The binder covered a surface of a Hyphomicrobiales GNAT family N-acetyltransferase where strands and loops exposed aromatic and other nonpolar side chains, bordered by a cluster of arginines. It was an 83-residue minibinder that faced this surface with its first two helices. All structures and binding outcomes here were computational predictions, and none was measured.

Target sequence: MTPTSRPAAFAAETHDLGDLVLGPLGDDVDAIAAVLATLDPWARAGLPVEAMRRRLTRPMAATYRFALRLDGRPVGCVSLRHPFMRGPYVETIAVFPEAQRRGVARRVVEWMGREVAGEASNLWLCVTEWNTPARAAYRALGFVEIGPAPDLAVLGQTEIFMRKPLGPPIVG

Starting binder sequence: MKTIEELKKEDKEEFRRDAKNFFEEVQDYVEENKLSEKEKKEAYAKKFKAMMRFGNAYLKFGGLYVISKEEANEILDEVKKEF

Predicted complex (target, then binder):
Amino acid sequence: MTPTSRPAAFAAETHDLGDLVLGPLGDDVDAIAAVLATLDPWARAGLPVEAMRRRLTRPMAATYRFALRLDGRPVGCVSLRHPFMRGPYVETIAVFPEAQRRGVARRVVEWMGREVAGEASNLWLCVTEWNTPARAAYRALGFVEIGPAPDLAVLGQTEIFMRKPLGPPIVG
Amino acid sequence: MKTIEELKKEDKEEFRRDAKNFFEEVQDYVEENKLSEKEKKEAYAKKFKAMMRFGNAYLKFGGLYVISKEEANEILDEVKKEF
Repeated sequence: MTPTSRPAAFAAETHDLGDLVLGPLGDDVDAIAAVLATLDPWARAGLPVEAMRRRLTRPMAATYRFALRLDGRPVGCVSLRHPFMRGPYVETIAVFPEAQRRGVARRVVEWMGREVAGEASNLWLCVTEWNTPARAAYRALGFVEIGPAPDLAVLGQTEIFMRKPLGPPIVG
Repeated sequence: MKTIEELKKEDKEEFRRDAKNFFEEVQDYVEENKLSEKEKKEAYAKKFKAMMRFGNAYLKFGGLYVISKEEANEILDEVKKEF
């Protein structure tokens, strides 16, 4: 451990990733919720804007949320849990259509790895089984498909549980 | 230097918190989908079963190396009763 050179992971402050900036949701909560309600899977589930706003703001233990911004404008959000089973779990990464295919999700995942470098063994996430493009993308980022979790998120649907190793197990 | 007992306590606290967050997510699902009481019981049962598969994979790869599978299952059972 090098505590004198590292702030606590996922501090509720600005994280500068070049042109991409992560920060507290702030005044952008309503704008982000409105866009999320138009995107799958939430639009397909019929979730209203108020449900999306509640998911963005409801206190939950070990949960960290950031707006993703380009040039000061929100282009998405990330919600994650840490600690979670010896490493962070990505609850949601949502990138608005106008910012897709610009490596935003990749940069967020890489940032998460840096935030816990030397302290965590895993990054975790789930991807809905039918979402072949996302599964391929996460495999390219070093995630390994661990197995199916039927009914985990939505009854009748299967999530694919994925793990990205970050280093040797934290076993003494 | 932490003892094995202290490490187990930390692991149990972390696992219990994760389990509670999971069951809170199940409650969100019930509310958002306006499930009947019968549907709610089915949702909890199915999602708990999914949680057990998720937790078993986690134990294999996640390194709950000082807490046993039996201890983890006890915590899940305790948390389930609260929901």

Mutations always refer to the binder. Each variant was built on and compared with the baseline, the best design up to that point.

E14K+D18E+K47L made the starting design far less likely to bind, by the model. In helix 1, binder Glu14 and Asp18 had rested against target Pro83 and Phe84, while Lys47 in helix 2 had hydrogen-bonded to the backbone of target Leu152 and Ala153. Leucine's side chain cannot make such bonds, but the variant could not be placed reliably, so the cause remained uncertain.

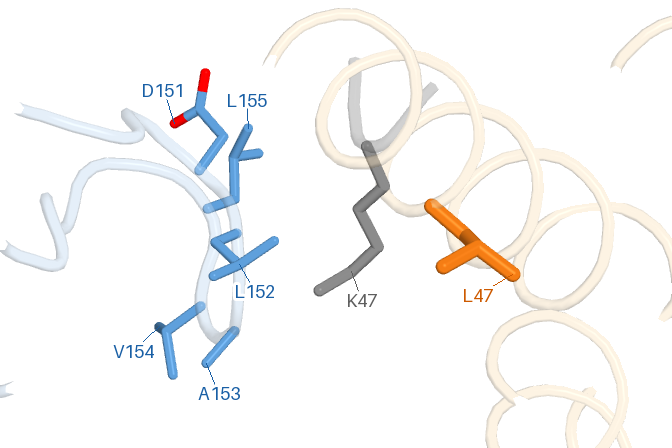
K47L beside target Leu152, Ala153 and Leu155, with the old side chain gray, the new one orange and target residues blue. Dashes in these pictures mark polar contacts in a single prediction; the description keeps to bonds found in a majority of the models.

With E24N+E25P, computed binding went down. Binder position 24 stayed marginal to the interface, while Pro25 replaced a salt bridge to target Arg81 with simple packing. The lost charge pair may have mattered, as may proline's tendency to disrupt a helix.

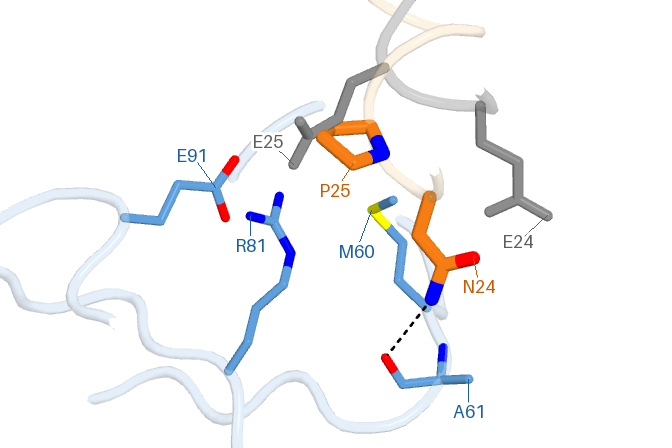
E24N+E25P near target Met60, Arg81 and Glu91.

D18A+E25Q was expected to hurt. Binder Ala18 still touched target Phe84, but Gln25 only grazed target Arg81. Both substitutions at position 25 had removed the salt bridge, suggesting it was useful in the starting design despite the nearby target Glu91, though neither was tested alone.

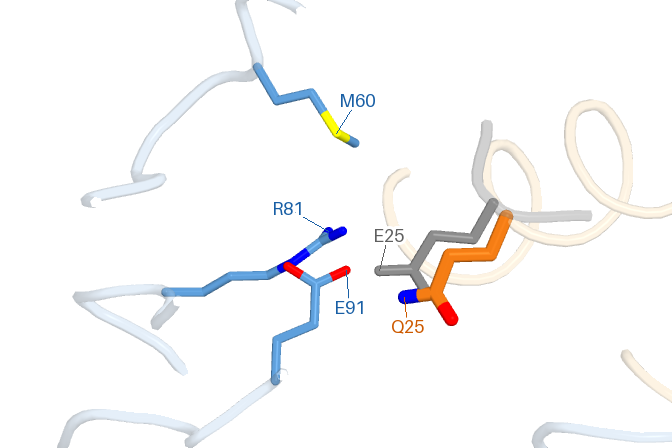
E25Q near target Met60, Arg81 and Glu91.

D18F+E32D raised computed binding and became the baseline. Binder Phe18 reached target Leu152 as well as Phe84, plausibly suiting these nonpolar neighbors better than a carboxylate. Farther along helix 1, the shorter Asp32 kept the salt bridge to target Arg54 but lost target Arg55 and Leu47. The contacts pointed to the new ring, without isolating its contribution.

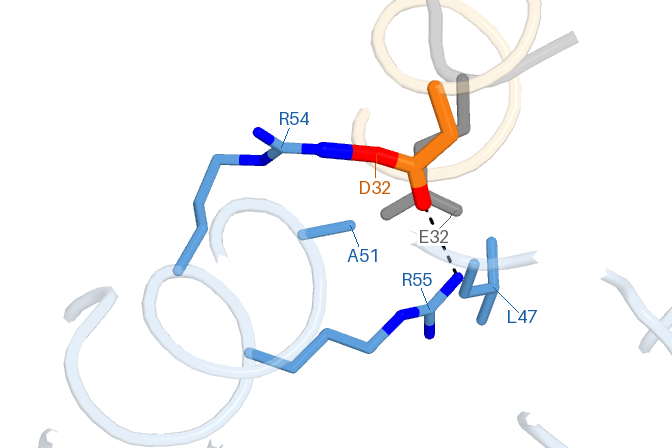
E32D beside target Leu47, Arg54 and Arg55.

F22K+E24M+L64Y was expected to help, and all three mutations were carried forward. In the binder loop after helix 2, Tyr64 kept a backbone hydrogen bond to target Arg86, met target Asn122 and Pro169, and hydrogen-bonded to target Arg163. A ring bearing a hydroxyl can serve such a mixed surface. In helix 1, Lys22 added a hydrogen bond to the backbone of target Leu152, and Met24 lay against target Arg58.

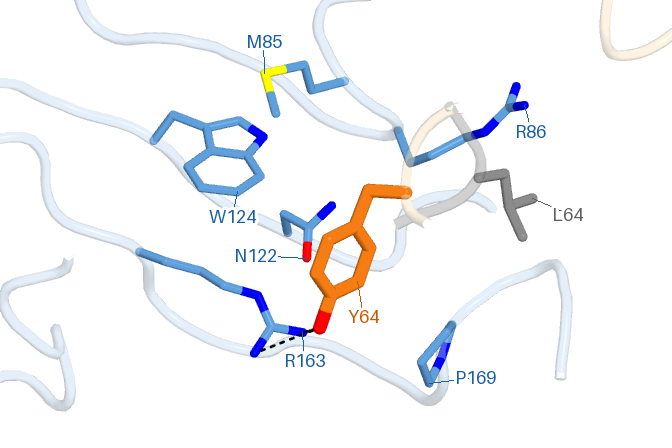
L64Y near target Asn122, Arg163 and Pro169, with the old binder laid onto the new pose.

E14Q+R17D+Y58L was more likely to bind, by the model, and became the baseline. Binder Gln14 added target Phe84 to its contacts with Pro83 and the Met85 backbone, while binder Asp17 kept only target Ala61. In helix 2, Leu58 gave up tyrosine's hydrogen bonds to the backbone of target Gly147 and Pro148, and sat among target Met85, Trp124 and Phe161. Nonpolar packing may have compensated for those bonds.

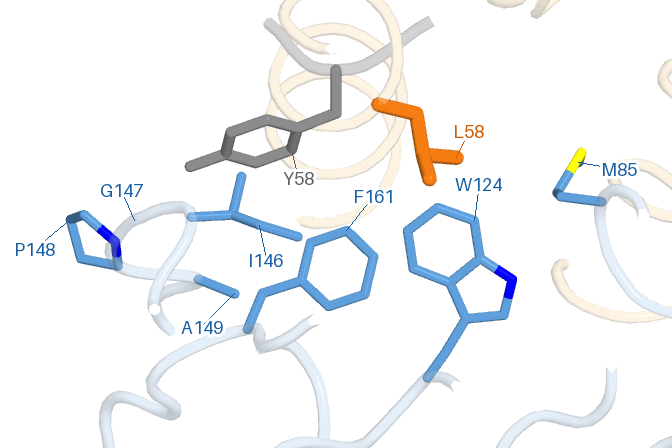
Y58L among target Met85, Trp124, Gly147 and Phe161.

Computed binding fell with F18R+K22Q. Binder Arg18 gained a hydrogen bond to target Tyr89 and a salt bridge to target Glu91, but lost target Leu152 and brought positive charge close to target Arg81. Binder Gln22 gave up the bridge that Lys22 had by then formed with Glu91. The new polar contacts apparently did not repay these costs.

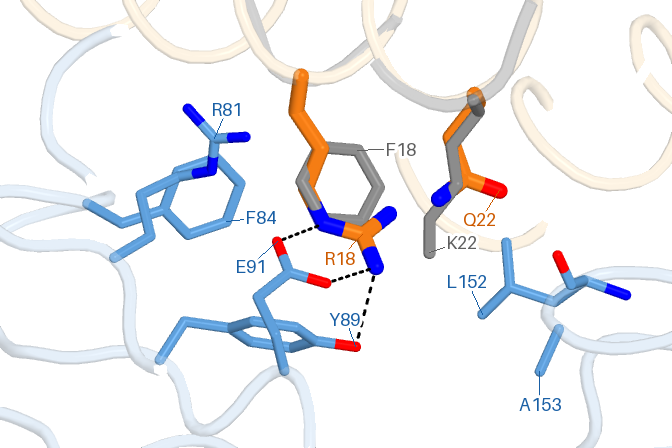
F18R+K22Q among target Arg81, Tyr89, Glu91 and Leu152.

M24L+F61W left computed binding about the same and was not kept. Binder position 24 shifted from target Arg58 to Met60. In helix 2, Trp61 added target Ile146 to the existing contacts with Trp124 and Arg163, so a larger ring touched more surface without evident net benefit.

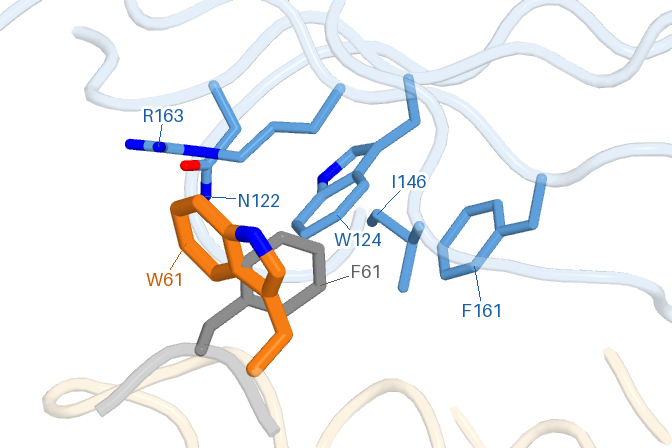
F61W beside target Trp124, Ile146 and Arg163.

D11W+Q14L+Y64W made the design less likely to bind, by the model. Binder Trp11 lost the salt bridge to target Arg86, Leu14 lost the hydrogen bond to the target Met85 backbone, and Trp64 found no consistent partner where tyrosine had met target Pro169. Any of these losses could have contributed.

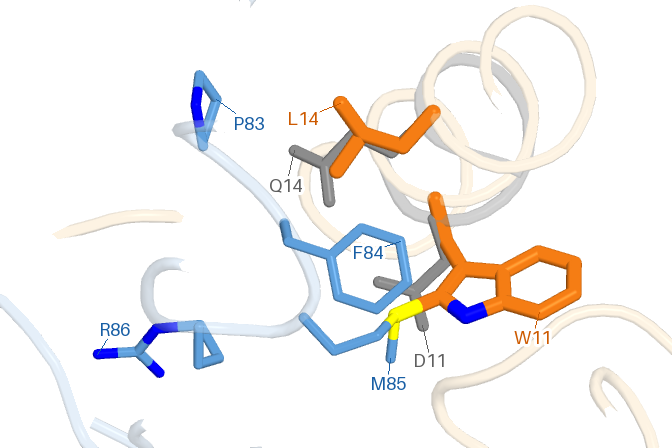
D11W+Q14L along target Pro83, Phe84, Met85 and Arg86.

A50E+L58K sent computed binding sharply down. Both mutations put charge on helix 2. Binder Glu50 contacted target Ala149 and Pro150 instead of Asp151, whose like charge may have repelled it. Binder Lys58 kept target Met85 but lost Trp124 and Phe161, and burying a charge in that nonpolar patch was probably costly.

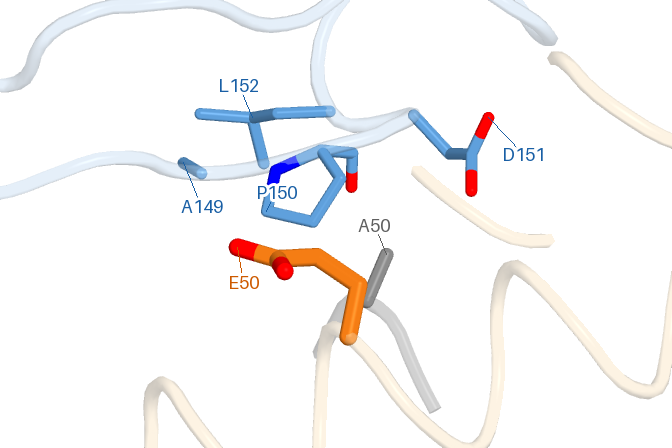
A50E beside target Ala149, Pro150 and Asp151.

D11L+A50M+L58F was expected to hurt badly. Binder Leu11 touched target Arg86 without a salt bridge, Met50 moved from target Asp151 to Pro150 and Leu152, and Phe58 kept leucine's partners. The contacts alone did not explain so large a drop, though two bulkier side chains may have crowded helix 2 against the target.

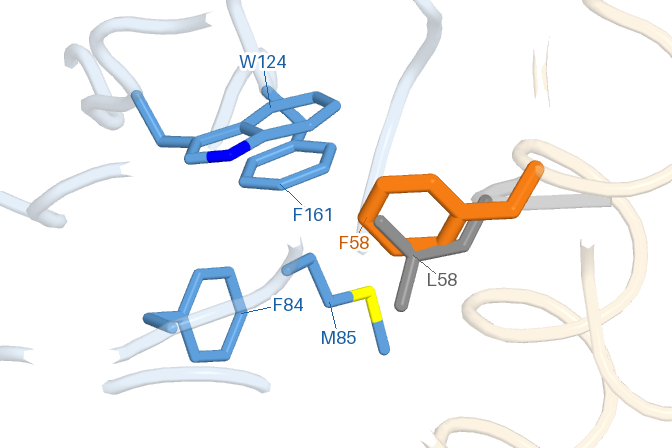
L58F among target Met85, Trp124 and Phe161.

With A57L+F61L, computed binding went up, and the pair joined the baseline. Binder Ala57 had touched only target Phe161, whereas leucine also reached Gly147 and Ala149. One helical turn away, Leu61 kept target Trp124 and exchanged target Arg163 for Ile146. Redistributing nonpolar bulk seemed to fit this part of the sheet better.

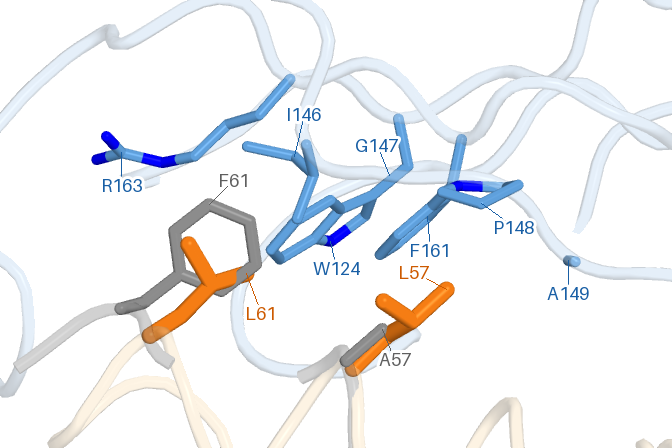
A57L+F61L against target Trp124, Ile146, Ala149 and Phe161.

E25Y+L57V lowered computed binding. Binder Tyr25 still touched target Arg55 and removed the like-charge pairing with target Glu91. Binder Val57 kept target Phe161 but traded Gly147 and Ala149 for Ile146. Valine's shorter reach and weaker helix preference may have outweighed any electrostatic relief.

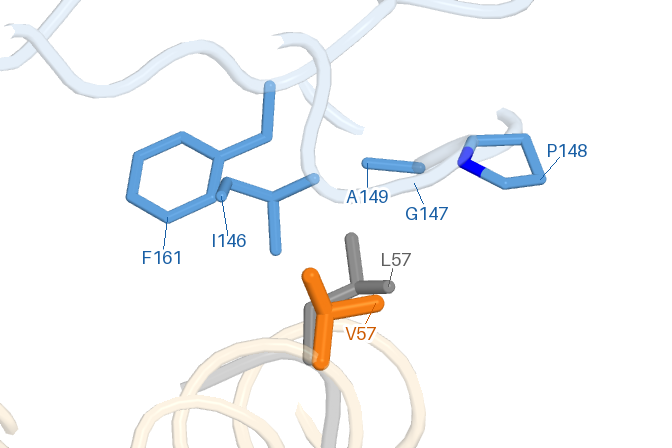
L57V near target Ile146, Gly147, Ala149 and Phe161.

D17N+K20E was expected to make little difference, and the baseline stood. Binder Asn17 touched target Ala61 just as aspartate had, and neither side chain at binder position 20 engaged the target consistently. Both seemed peripheral.

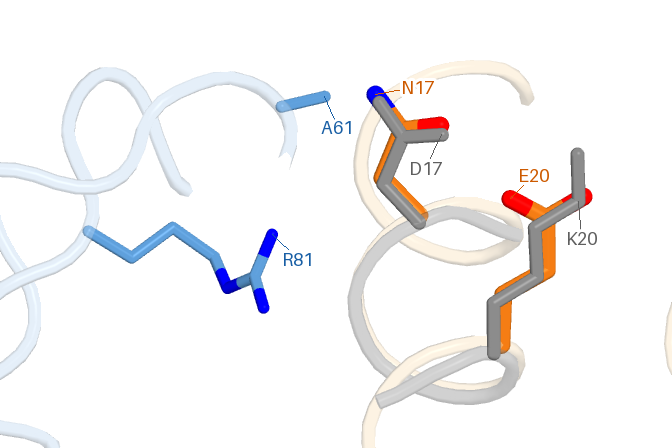
D17N+K20E with target Ala61 and Arg81.

D11S+K47R+F54M was about as likely to bind as the baseline, by the model, and was not adopted. Binder Arg47 hydrogen-bonded to the backbone of target Ala153 as well as Asp151 and Leu152. Binder Ser11 lost the bridge to target Arg86, and Met54 exchanged target Phe84 for Ala149. Gains and losses may have canceled, but the Arg86 bridge did not appear indispensable.

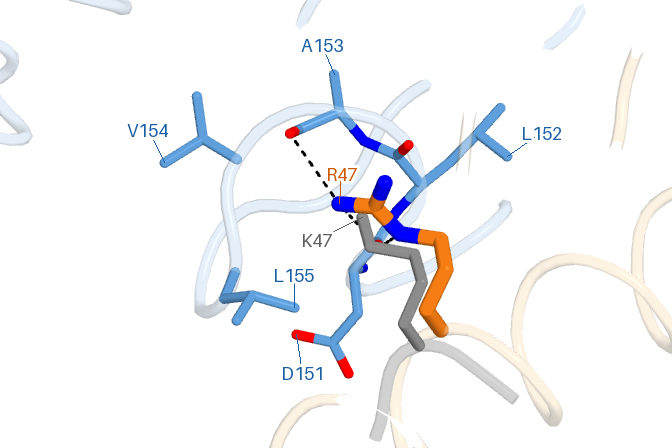
K47R beside target Asp151, Leu152 and Ala153.

The best design was the baseline reached with A57L+F61L, and it was far more likely to bind than the start, by the model. It carried E14Q+R17D+D18F+F22K+E24M+E32D+A57L+Y58L+F61L+L64Y.

Final binder sequence: MKTIEELKKEDKEQFRDFAKNKFMEVQDYVEDNKLSEKEKKEAYAKKFKAMMRFGNLLLKLGGYYVISKEEANEILDEVKKEF

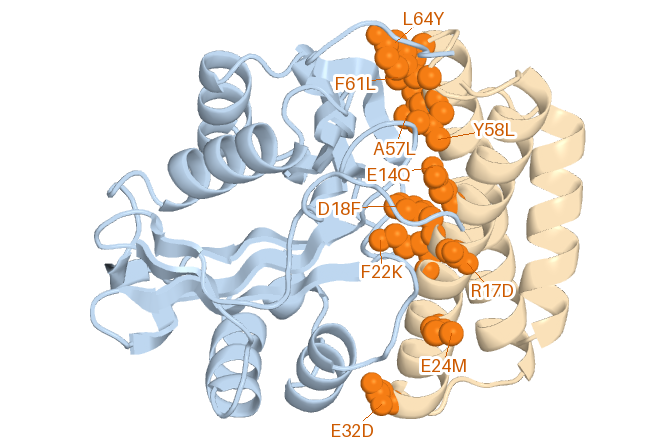
The whole final complex, with the target pale blue, the binder pale orange and side chains that differ from the start as orange spheres.

Because mutations came in groups, preferences at single positions remained inferences. The predictions favored a nonpolar center, with binder Phe18 and Phe54 against target Phe84 and Leu152, and leucines at binder positions 57, 58 and 61 over the patch formed by target Trp124, Ile146 and Phe161. Around it they favored hydrogen-bond partners: binder Gln14 and a lysine or arginine at 47 for the target's loop backbones, and binder Tyr64 for target Arg163. Complementary charges completed the rim, with binder Lys22 facing target Glu91, binder Asp28 and Asp32 facing the arginines around target Arg54, and the more replaceable binder Asp11 facing target Arg86.

The predictions disfavored variants that put positive charge in the center at binder position 18 or 58, enlarged Ala50, shortened Leu57 to valine, replaced Glu25, or exchanged polar rim contacts for hydrophobic bulk.